# Mutating an antibody Fv against an IS110-like transposase domain

The target is the transposase IS110-like N-terminal domain-containing protein from Fervidobacterium thailandense, and the binder is an antibody Fv.

Target sequence: MLFVGVDISTTKFDVAVINQQFKFITSKSFPFNSDGFSEFITFLKKFNEPLTIAMEASGSFTLNLFEFLNEHNFNVFILHPSSLFRQKAFHPKIKN

Starting design: VH: EVQLVESGGGLMRPGGSLKLSCAASGFIIGNAHMSWVRQTPEKRLEWVAYISPGGGETYYADTEKGRFTISRDNAKNTLYLQLSSLKIEDTAMYYCVRIKYFFRTFKYWGQGTSVTVSS VL: DIKMTQSPSSMYASLGERVTFTCKASQDVSDILSWFQQRPGKSPKTLIYRAEFLEDGVPSRFSGSGSGQDYSLTISSLEYEDMGVYFCLQLKSAPLTFGGGTKLELK

Predicted structure:
Amino acid sequence: MLFVGVDISTTKFDVAVINQQFKFITSKSFPFNSDGFSEFITFLKKFNEPLTIAMEASGSFTLNLFEFLNEHNFNVFILHPSSLFRQKAFHPKIKN
Amino acid sequence: EVQLVESGGGLMRPGGSLKLSCAASGFIIGNAHMSWVRQTPEKRLEWVAYISPGGGETYYADTEKGRFTISRDNAKNTLYLQLSSLKIEDTAMYYCVRIKYFFRTFKYWGQGTSVTVSS
Amino acid sequence: DIKMTQSPSSMYASLGERVTFTCKASQDVSDILSWFQQRPGKSPKTLIYRAEFLEDGVPSRFSGSGSGQDYSLTISSLEYEDMGVYFCLQLKSAPLTFGGGTKLELK
């Protein structure tokens, strides 16, 4: 299983791919438009593992991409904004 | 494109107050992890403050706790740092930075605004 | 607090030379480590995030490596524009802490 984190800006979004050991695998940026959404789907299909996609809530920008990914049957979640230091979805607290 | 533009620096006397601004474009600042970083005259970099998306949580460096306040105005897409009870040791270039959460880095830096505290 | 110690504090190197800087953390930072370059008179610029990944637009002559507490930044063949100061930063836990920097000067 791979985790896919999405950081949204007004004209583009940045994608990070992280494994179950929280190791960073790769990243890619896409324009925030229909061509970029299609390119993102193609990029996601290159991975031969189940994907869990997470986006931080950022209003209507987040919702547009969220709905697109849901329509394409990806496992996607919108995270509520949280501090950098209180991570739950992809970064359980590191013990010891 | 993402841009961060700091302003509001200046020459201050010890004990004074100053409010720094960071105008953001290319993203919604209220949905971002933001921080202030300063560079001393000796060129050392020091983390100053952090604010979470939604503004629910703030963190400060121990030496600055109680004297500085990080905040933002989402309507103006602007981050602030209120400096109070200024000391000569607060003399620095102050940078606004955007943290990319999933990348765990300071991905975007402003150009800085200079604060000088002297008698 | 996690203390970040950079070595060397300064160095001179010739064009085309391979140079390596080190950054040691007082505790495990789990690869949540960034490298920044500051050219004379400019703001810091992000080079590397998560210990080894190049930021967009950073030349491939830069590389990062390491794990746990010990990290390195390497320039495979030094160019004139690489002159400046290099900083590491851990972003694993608050307070976020920088190394003291390595000043690189051309000989």

The starting design sits with heavy CDR-H3 against the target's strands. Heavy F102 lies by target G5 and V6, heavy F103 by target A16 and F24, and heavy K100 pairs with target D14. On one side, heavy Y50, heavy Y59 and light CDR-L3 gather around the target loop carrying S83, L84 and F85. On the other, light Y49, R50 and F53 meet target F24. Numbering runs sequentially along each chain, with no antibody scheme applied.

None of these binders has been made or tested, so every structure and binding effect is a prediction. Each candidate is compared with the parent, the best design up to that point.

## Heavy F102->L

What does heavy F102->L do? It brings a large predicted loss. The phenylalanine touches target G5, V6, D7, A54, L79 and F90, a mostly nonpolar patch. Leucine is also hydrophobic, but it may lack the size and flat face to fill this space. The candidate cannot be placed reliably, so its contacts are unknown.

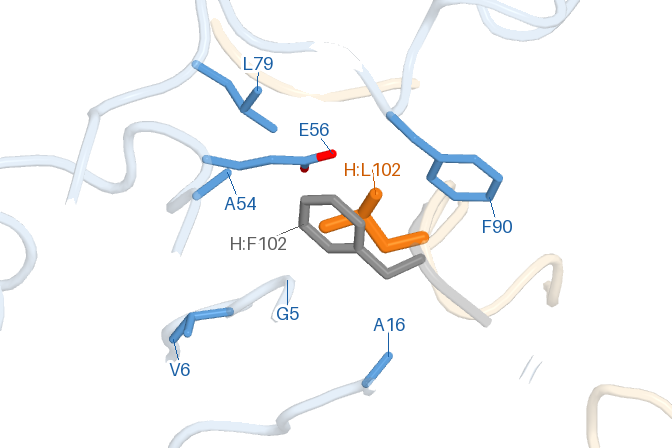
Heavy F102->L near target G5, V6, A54 and L79, with the old side chain gray, the new one orange and the target's residues blue. Throughout, dashed lines are the polar contacts of just the one model drawn; the description keeps to bonds found in a majority of the models.

## Heavy R104->K

How does heavy R104->K compare? It ranks about level in the prediction, and the parent stays. Arginine rests against target L84 and hydrogen-bonds to target Q87, while lysine bonds to the target L84 backbone. A few contacts come and go elsewhere. Either long, positive side chain seems able to find a partner on this loop.

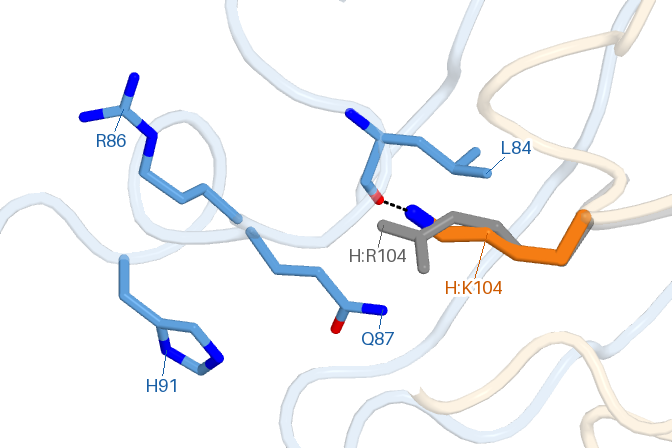
Heavy R104->K beside target L84, R86 and Q87.

## Heavy G26->L

Does heavy G26->L change anything? Predicted affinity is essentially unchanged, and the mutation is not kept. Glycine hydrogen-bonds to target T10 through its backbone, and leucine does the same. The added side chain finds no contact of its own, which probably explains the tie.

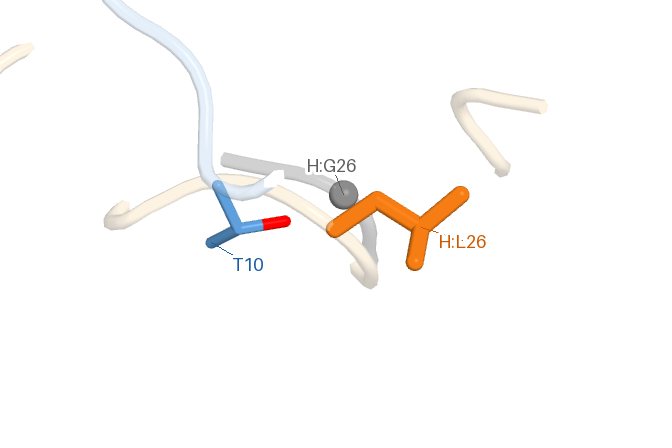
Heavy G26->L next to target T10.

## Heavy P53->M + heavy F102->R + light A94->I

What follows from heavy P53->M + heavy F102->R + light A94->I? The candidate comes out far behind in the prediction, with no dependable pose. In the parent, heavy P53 meets target P81 and light A94 meets target F85. Arginine at heavy 102 would bring charge into a largely nonpolar site, a plausible cost, although the bulkier methionine and isoleucine could also contribute.

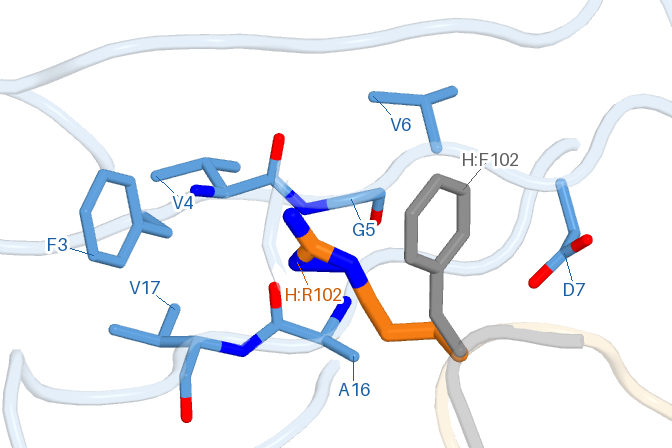
Heavy F102->R laid onto the parent's pose, near target G5, V6, D7 and A16.

## Heavy I99->Q + heavy R104->Y

Where does heavy I99->Q + heavy R104->Y land? Its predicted affinity is much lower. Both original residues touch target L84. Glutamine would put a polar amide against that leucine, and tyrosine would replace a flexible, charged hydrogen-bond donor with a stiff ring. The binding geometry is uncertain, and either mutation could be responsible.

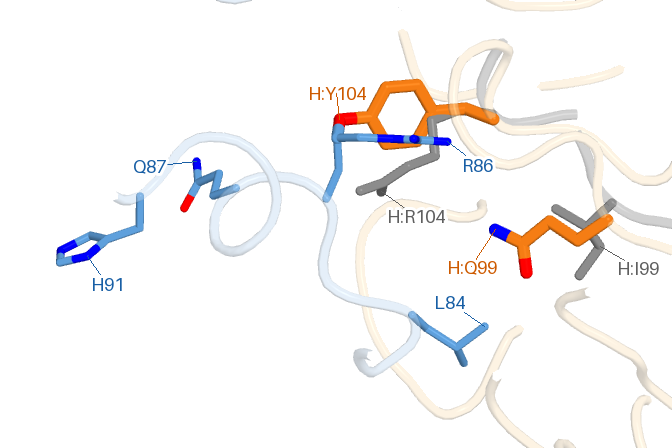
Heavy I99->Q + heavy R104->Y around target L84, R86 and Q87.

## Light F53->L + light D56->S

How does light F53->L + light D56->S fare? It ranks far worse in the prediction and yields no trustworthy pose. Light F53 lies against target F24 and I25, whereas light D56 only grazes target S29. Losing the aromatic contact seems the likelier cause, but the mutations are not tried separately.

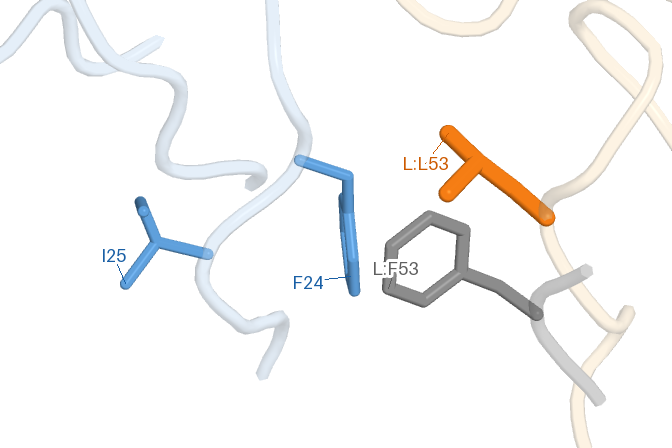
Light F53->L beside target F24 and I25.

## Heavy I28->F + heavy S52->T + light A94->F

What happens with heavy I28->F + heavy S52->T + light A94->F? The result is a predicted loss. The original residues contact target F61, S83 and F85, respectively, and each replacement is larger. Crowding is a reasonable guess, though without a reliable pose it cannot be traced to any one site.

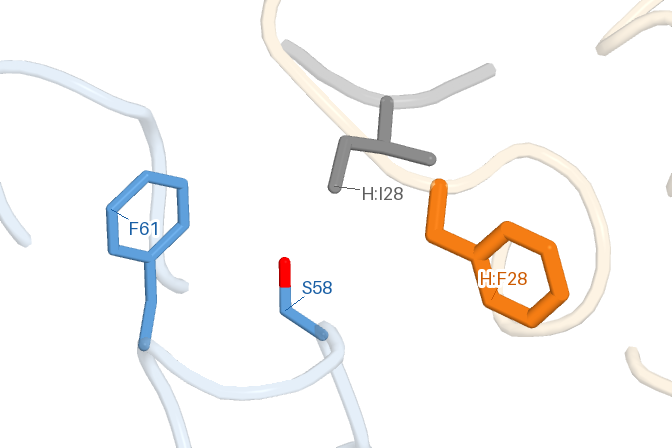
Heavy I28->F near target S58 and F61.

## Heavy N31->D + heavy Y101->K

What is the effect of heavy N31->D + heavy Y101->K? The pair comes out ahead in the prediction and becomes the parent. Heavy Y101 touches target E56 and L84 and hydrogen-bonds to target Q87. Lysine gives up Q87, keeps the other contacts and forms a salt bridge with E56. At heavy 31, aspartate bonds to the side chain of target S58, where asparagine bonds to its backbone.

Elsewhere, heavy H33 reaches target L84 and heavy R98 bonds to the target I8 backbone, while heavy F102 loses target A54. The new charge pair is an attractive explanation, but the credit belongs to the mutations jointly.

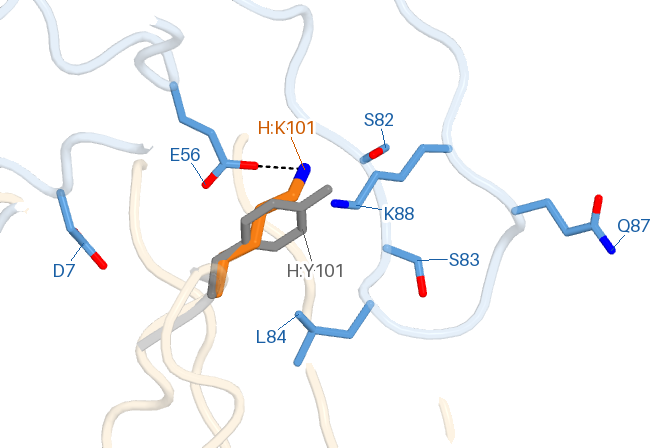
Heavy Y101->K among target E56, S82, L84 and Q87.

## Heavy F27->Y + heavy F102->T

How does the new parent respond to heavy F27->Y + heavy F102->T? Predicted affinity falls sharply, and the pose is unresolved. Heavy F27, which touches target S9, gains only a hydroxyl. Heavy F102 shrinks to a small, polar residue that would probably leave target G5 and V6 poorly covered. That echoes the leucine result, though the tyrosine may matter too.

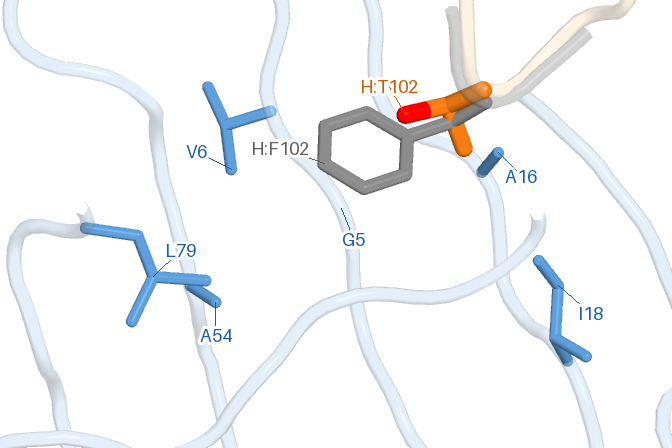
Heavy F102->T facing target G5, V6, A16 and A54.

## Heavy K100->N

What comes of heavy K100->N? It delivers a large predicted gain and is carried forward. Lysine touches target D7 and forms a salt bridge with target D14. Asparagine keeps the D7 contact and gives up the bridge. Meanwhile, heavy F102 picks up target E56 and L79, and heavy D31 bonds to the target G59 backbone.

A shorter, neutral residue may let CDR-H3 settle better, perhaps by easing the crowding of positive charges at heavy R98, K100 and K101. A salt bridge does not always repay the cost of taking its charges out of water.

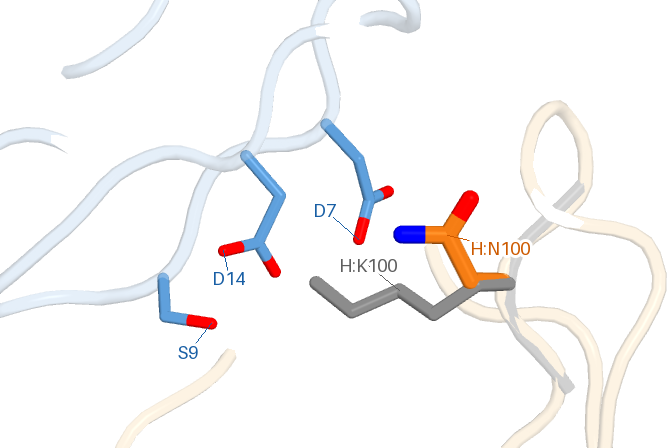
Heavy K100->N beside target D7, S9 and D14.

## Heavy E57->W + heavy F102->R

Where does heavy E57->W + heavy F102->R rank? Far below the parent in the prediction, with no credible placement. Tryptophan cannot reproduce the salt bridge between heavy E57 and target R86. Arginine again replaces the heavy F102 ring, which now touches target G5, V6, E56 and L79. Both changes could be costly.

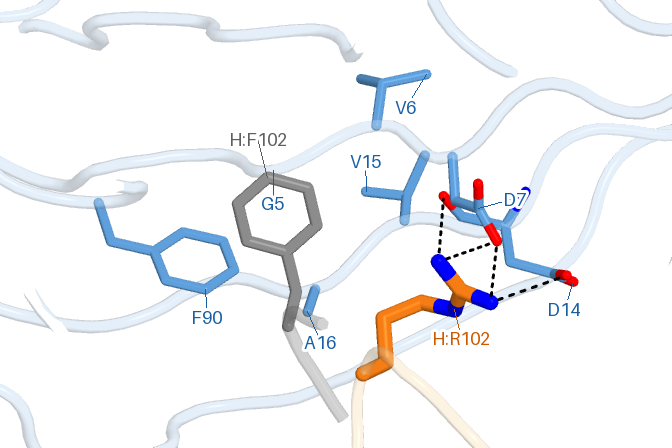
Heavy F102->R near target G5, V6, D7 and D14.

## Heavy K101->L + heavy F102->Y

And heavy K101->L + heavy F102->Y? This is a large predicted loss, and the pose is uncertain. In the parent, heavy K101 pairs with target E56 and hydrogen-bonds to target S82 and the A89 backbone. A leucine side chain can do none of this. Tyrosine keeps a ring at heavy 102 but adds a hydroxyl that may be hard to accommodate. Their separate effects are unknown.

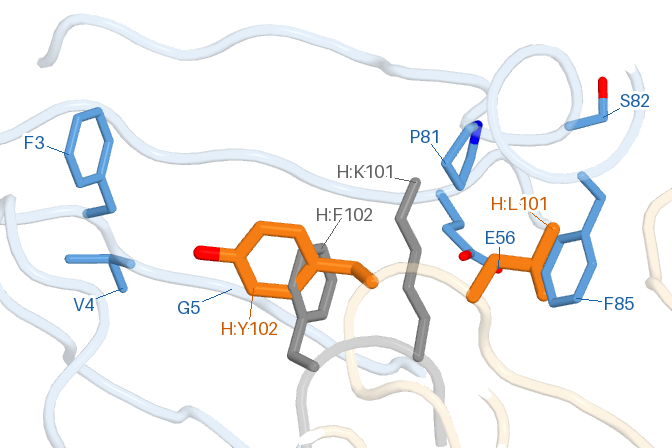
Heavy K101->L + heavy F102->Y near target G5, E56, P81 and S82.

## Heavy D31->G + heavy Y50->E + heavy R98->S

What does heavy D31->G + heavy Y50->E + heavy R98->S produce? The candidate trails far behind in the prediction and cannot be positioned with confidence. Heavy D31 meets target A57, S58 and G59. Heavy Y50 spans target S83, L84 and F85. Heavy R98 pairs with target D7 and bonds to target I8 and S9. Glycine and serine lack the reach of the originals and glutamate lacks the ring, so several areas probably weaken together.

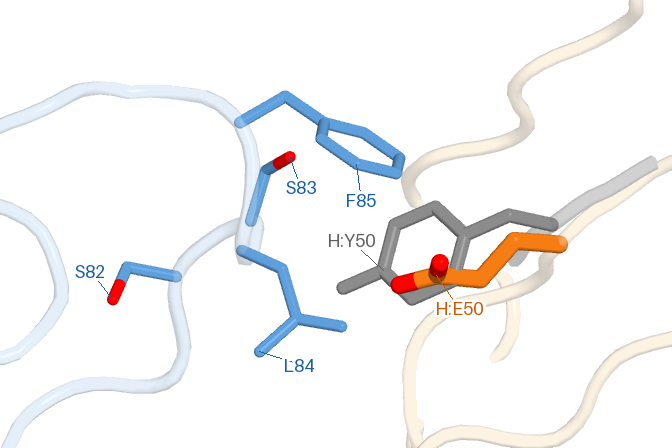
Heavy Y50->E laid onto the parent's pose, beside target S83, L84 and F85.

## Heavy I99->F + heavy N100->Y + heavy K101->S

How does heavy I99->F + heavy N100->Y + heavy K101->S perform? Its predicted affinity is lower. The new phenylalanine still touches target L84 and the tyrosine still touches target D7, so the added bulk finds no new partners. Serine hydrogen-bonds to target E56 in place of lysine's salt bridge and wider contacts. Heavy R98 also loses its bridge to target D7. Weaker pairing with these acids may explain the drop.

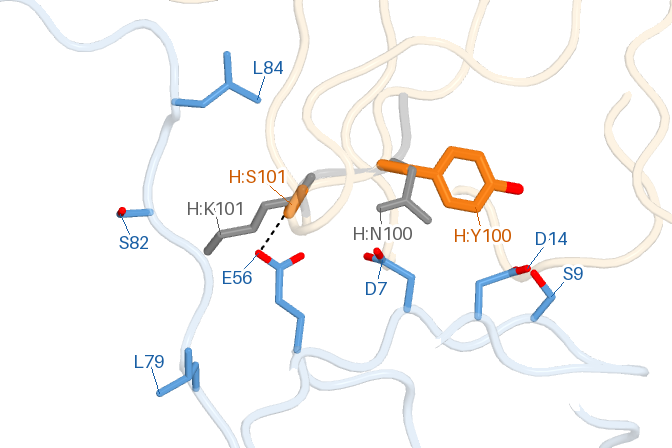
Heavy N100->Y + heavy K101->S near target D7, D14, E56 and L84.

## Heavy G54->S + heavy G55->E + light L96->P

What about heavy G54->S + heavy G55->E + light L96->P? It ranks better in the prediction and takes over as parent. The direct contacts change little. Heavy 54 skims target P81 before and after, heavy E55 newly brushes target H80, and light P96 touches target F85 as leucine does.

Elsewhere, heavy Y59 reaches target S83 and heavy K107 pairs with target D14, but light D56 also approaches that acid, and heavy D31, F102 and R104 each give up an interaction. These shifts do not clearly explain the gain. Replacing glycines and adding proline might stiffen the loops.

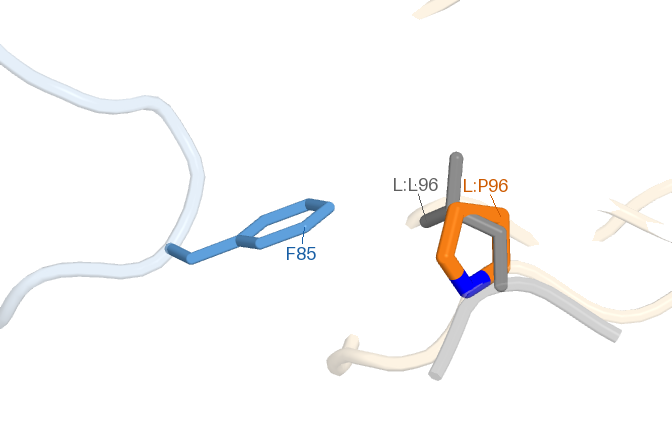
Light L96->P against target F85.

## Heavy R98->A + heavy I99->V + heavy F102->R

What is the outcome of heavy R98->A + heavy I99->V + heavy F102->R? Predicted affinity is far lower, with no reliable pose, and the parent stays. Alanine cannot make heavy R98's bonds to target D7, I8 and S9. Valine offers target L84 less surface, and arginine replaces the ring at target G5 and V6. Any of these could contribute.

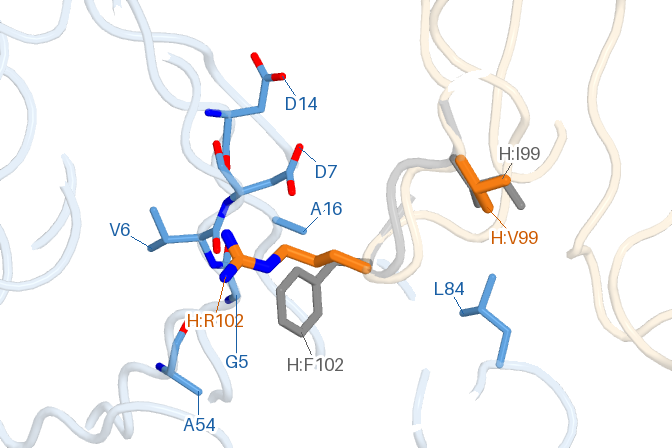
Heavy I99->V + heavy F102->R laid onto the parent's pose, near target G5, V6, D7 and L84.

## The resulting design

The best design carries heavy N31->D + G54->S + G55->E + K100->N + Y101->K, together with light L96->P. It ranks far better than the start in the prediction, and its modelled interface is confident.

Final design: VH: EVQLVESGGGLMRPGGSLKLSCAASGFIIGDAHMSWVRQTPEKRLEWVAYISPSEGETYYADTEKGRFTISRDNAKNTLYLQLSSLKIEDTAMYYCVRINKFFRTFKYWGQGTSVTVSS VL: DIKMTQSPSSMYASLGERVTFTCKASQDVSDILSWFQQRPGKSPKTLIYRAEFLEDGVPSRFSGSGSGQDYSLTISSLEYEDMGVYFCLQLKSAPPTFGGGTKLELK

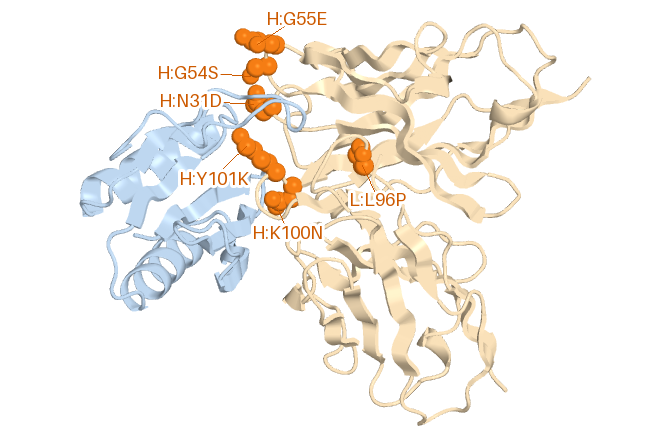
The whole final complex, with the target pale blue, the binder pale orange and side chains that differ from the start as orange spheres.

## What this target wants

The predictions favor phenylalanine at heavy 102, against target G5 and V6. Every candidate replacing it falls far behind, though only leucine is tried alone. Positive charge appears useful in specific places, with heavy R98 at target D7 and heavy K101 at target E56. Between them, heavy 100 does much better with neutral asparagine than with lysine.

The favored design also keeps hydrophobic cover on two target surfaces: heavy Y50, heavy Y59, heavy I99 and light P96 around L84 and F85, and heavy F103, light Y49 and light F53 around F24. Heavy D31 sits at target S58, and heavy E57 pairs with target R86. Support for these choices comes from modelled contacts and combined mutations, so it is less direct.

Heavy 26 tolerates leucine and heavy 104 tolerates lysine, with no predicted benefit. The predictions argue against shrinking or charging heavy 102, stripping the partners of target D7 and E56, trading away the contacting aromatic rings, or adding bulk at several existing contacts at once.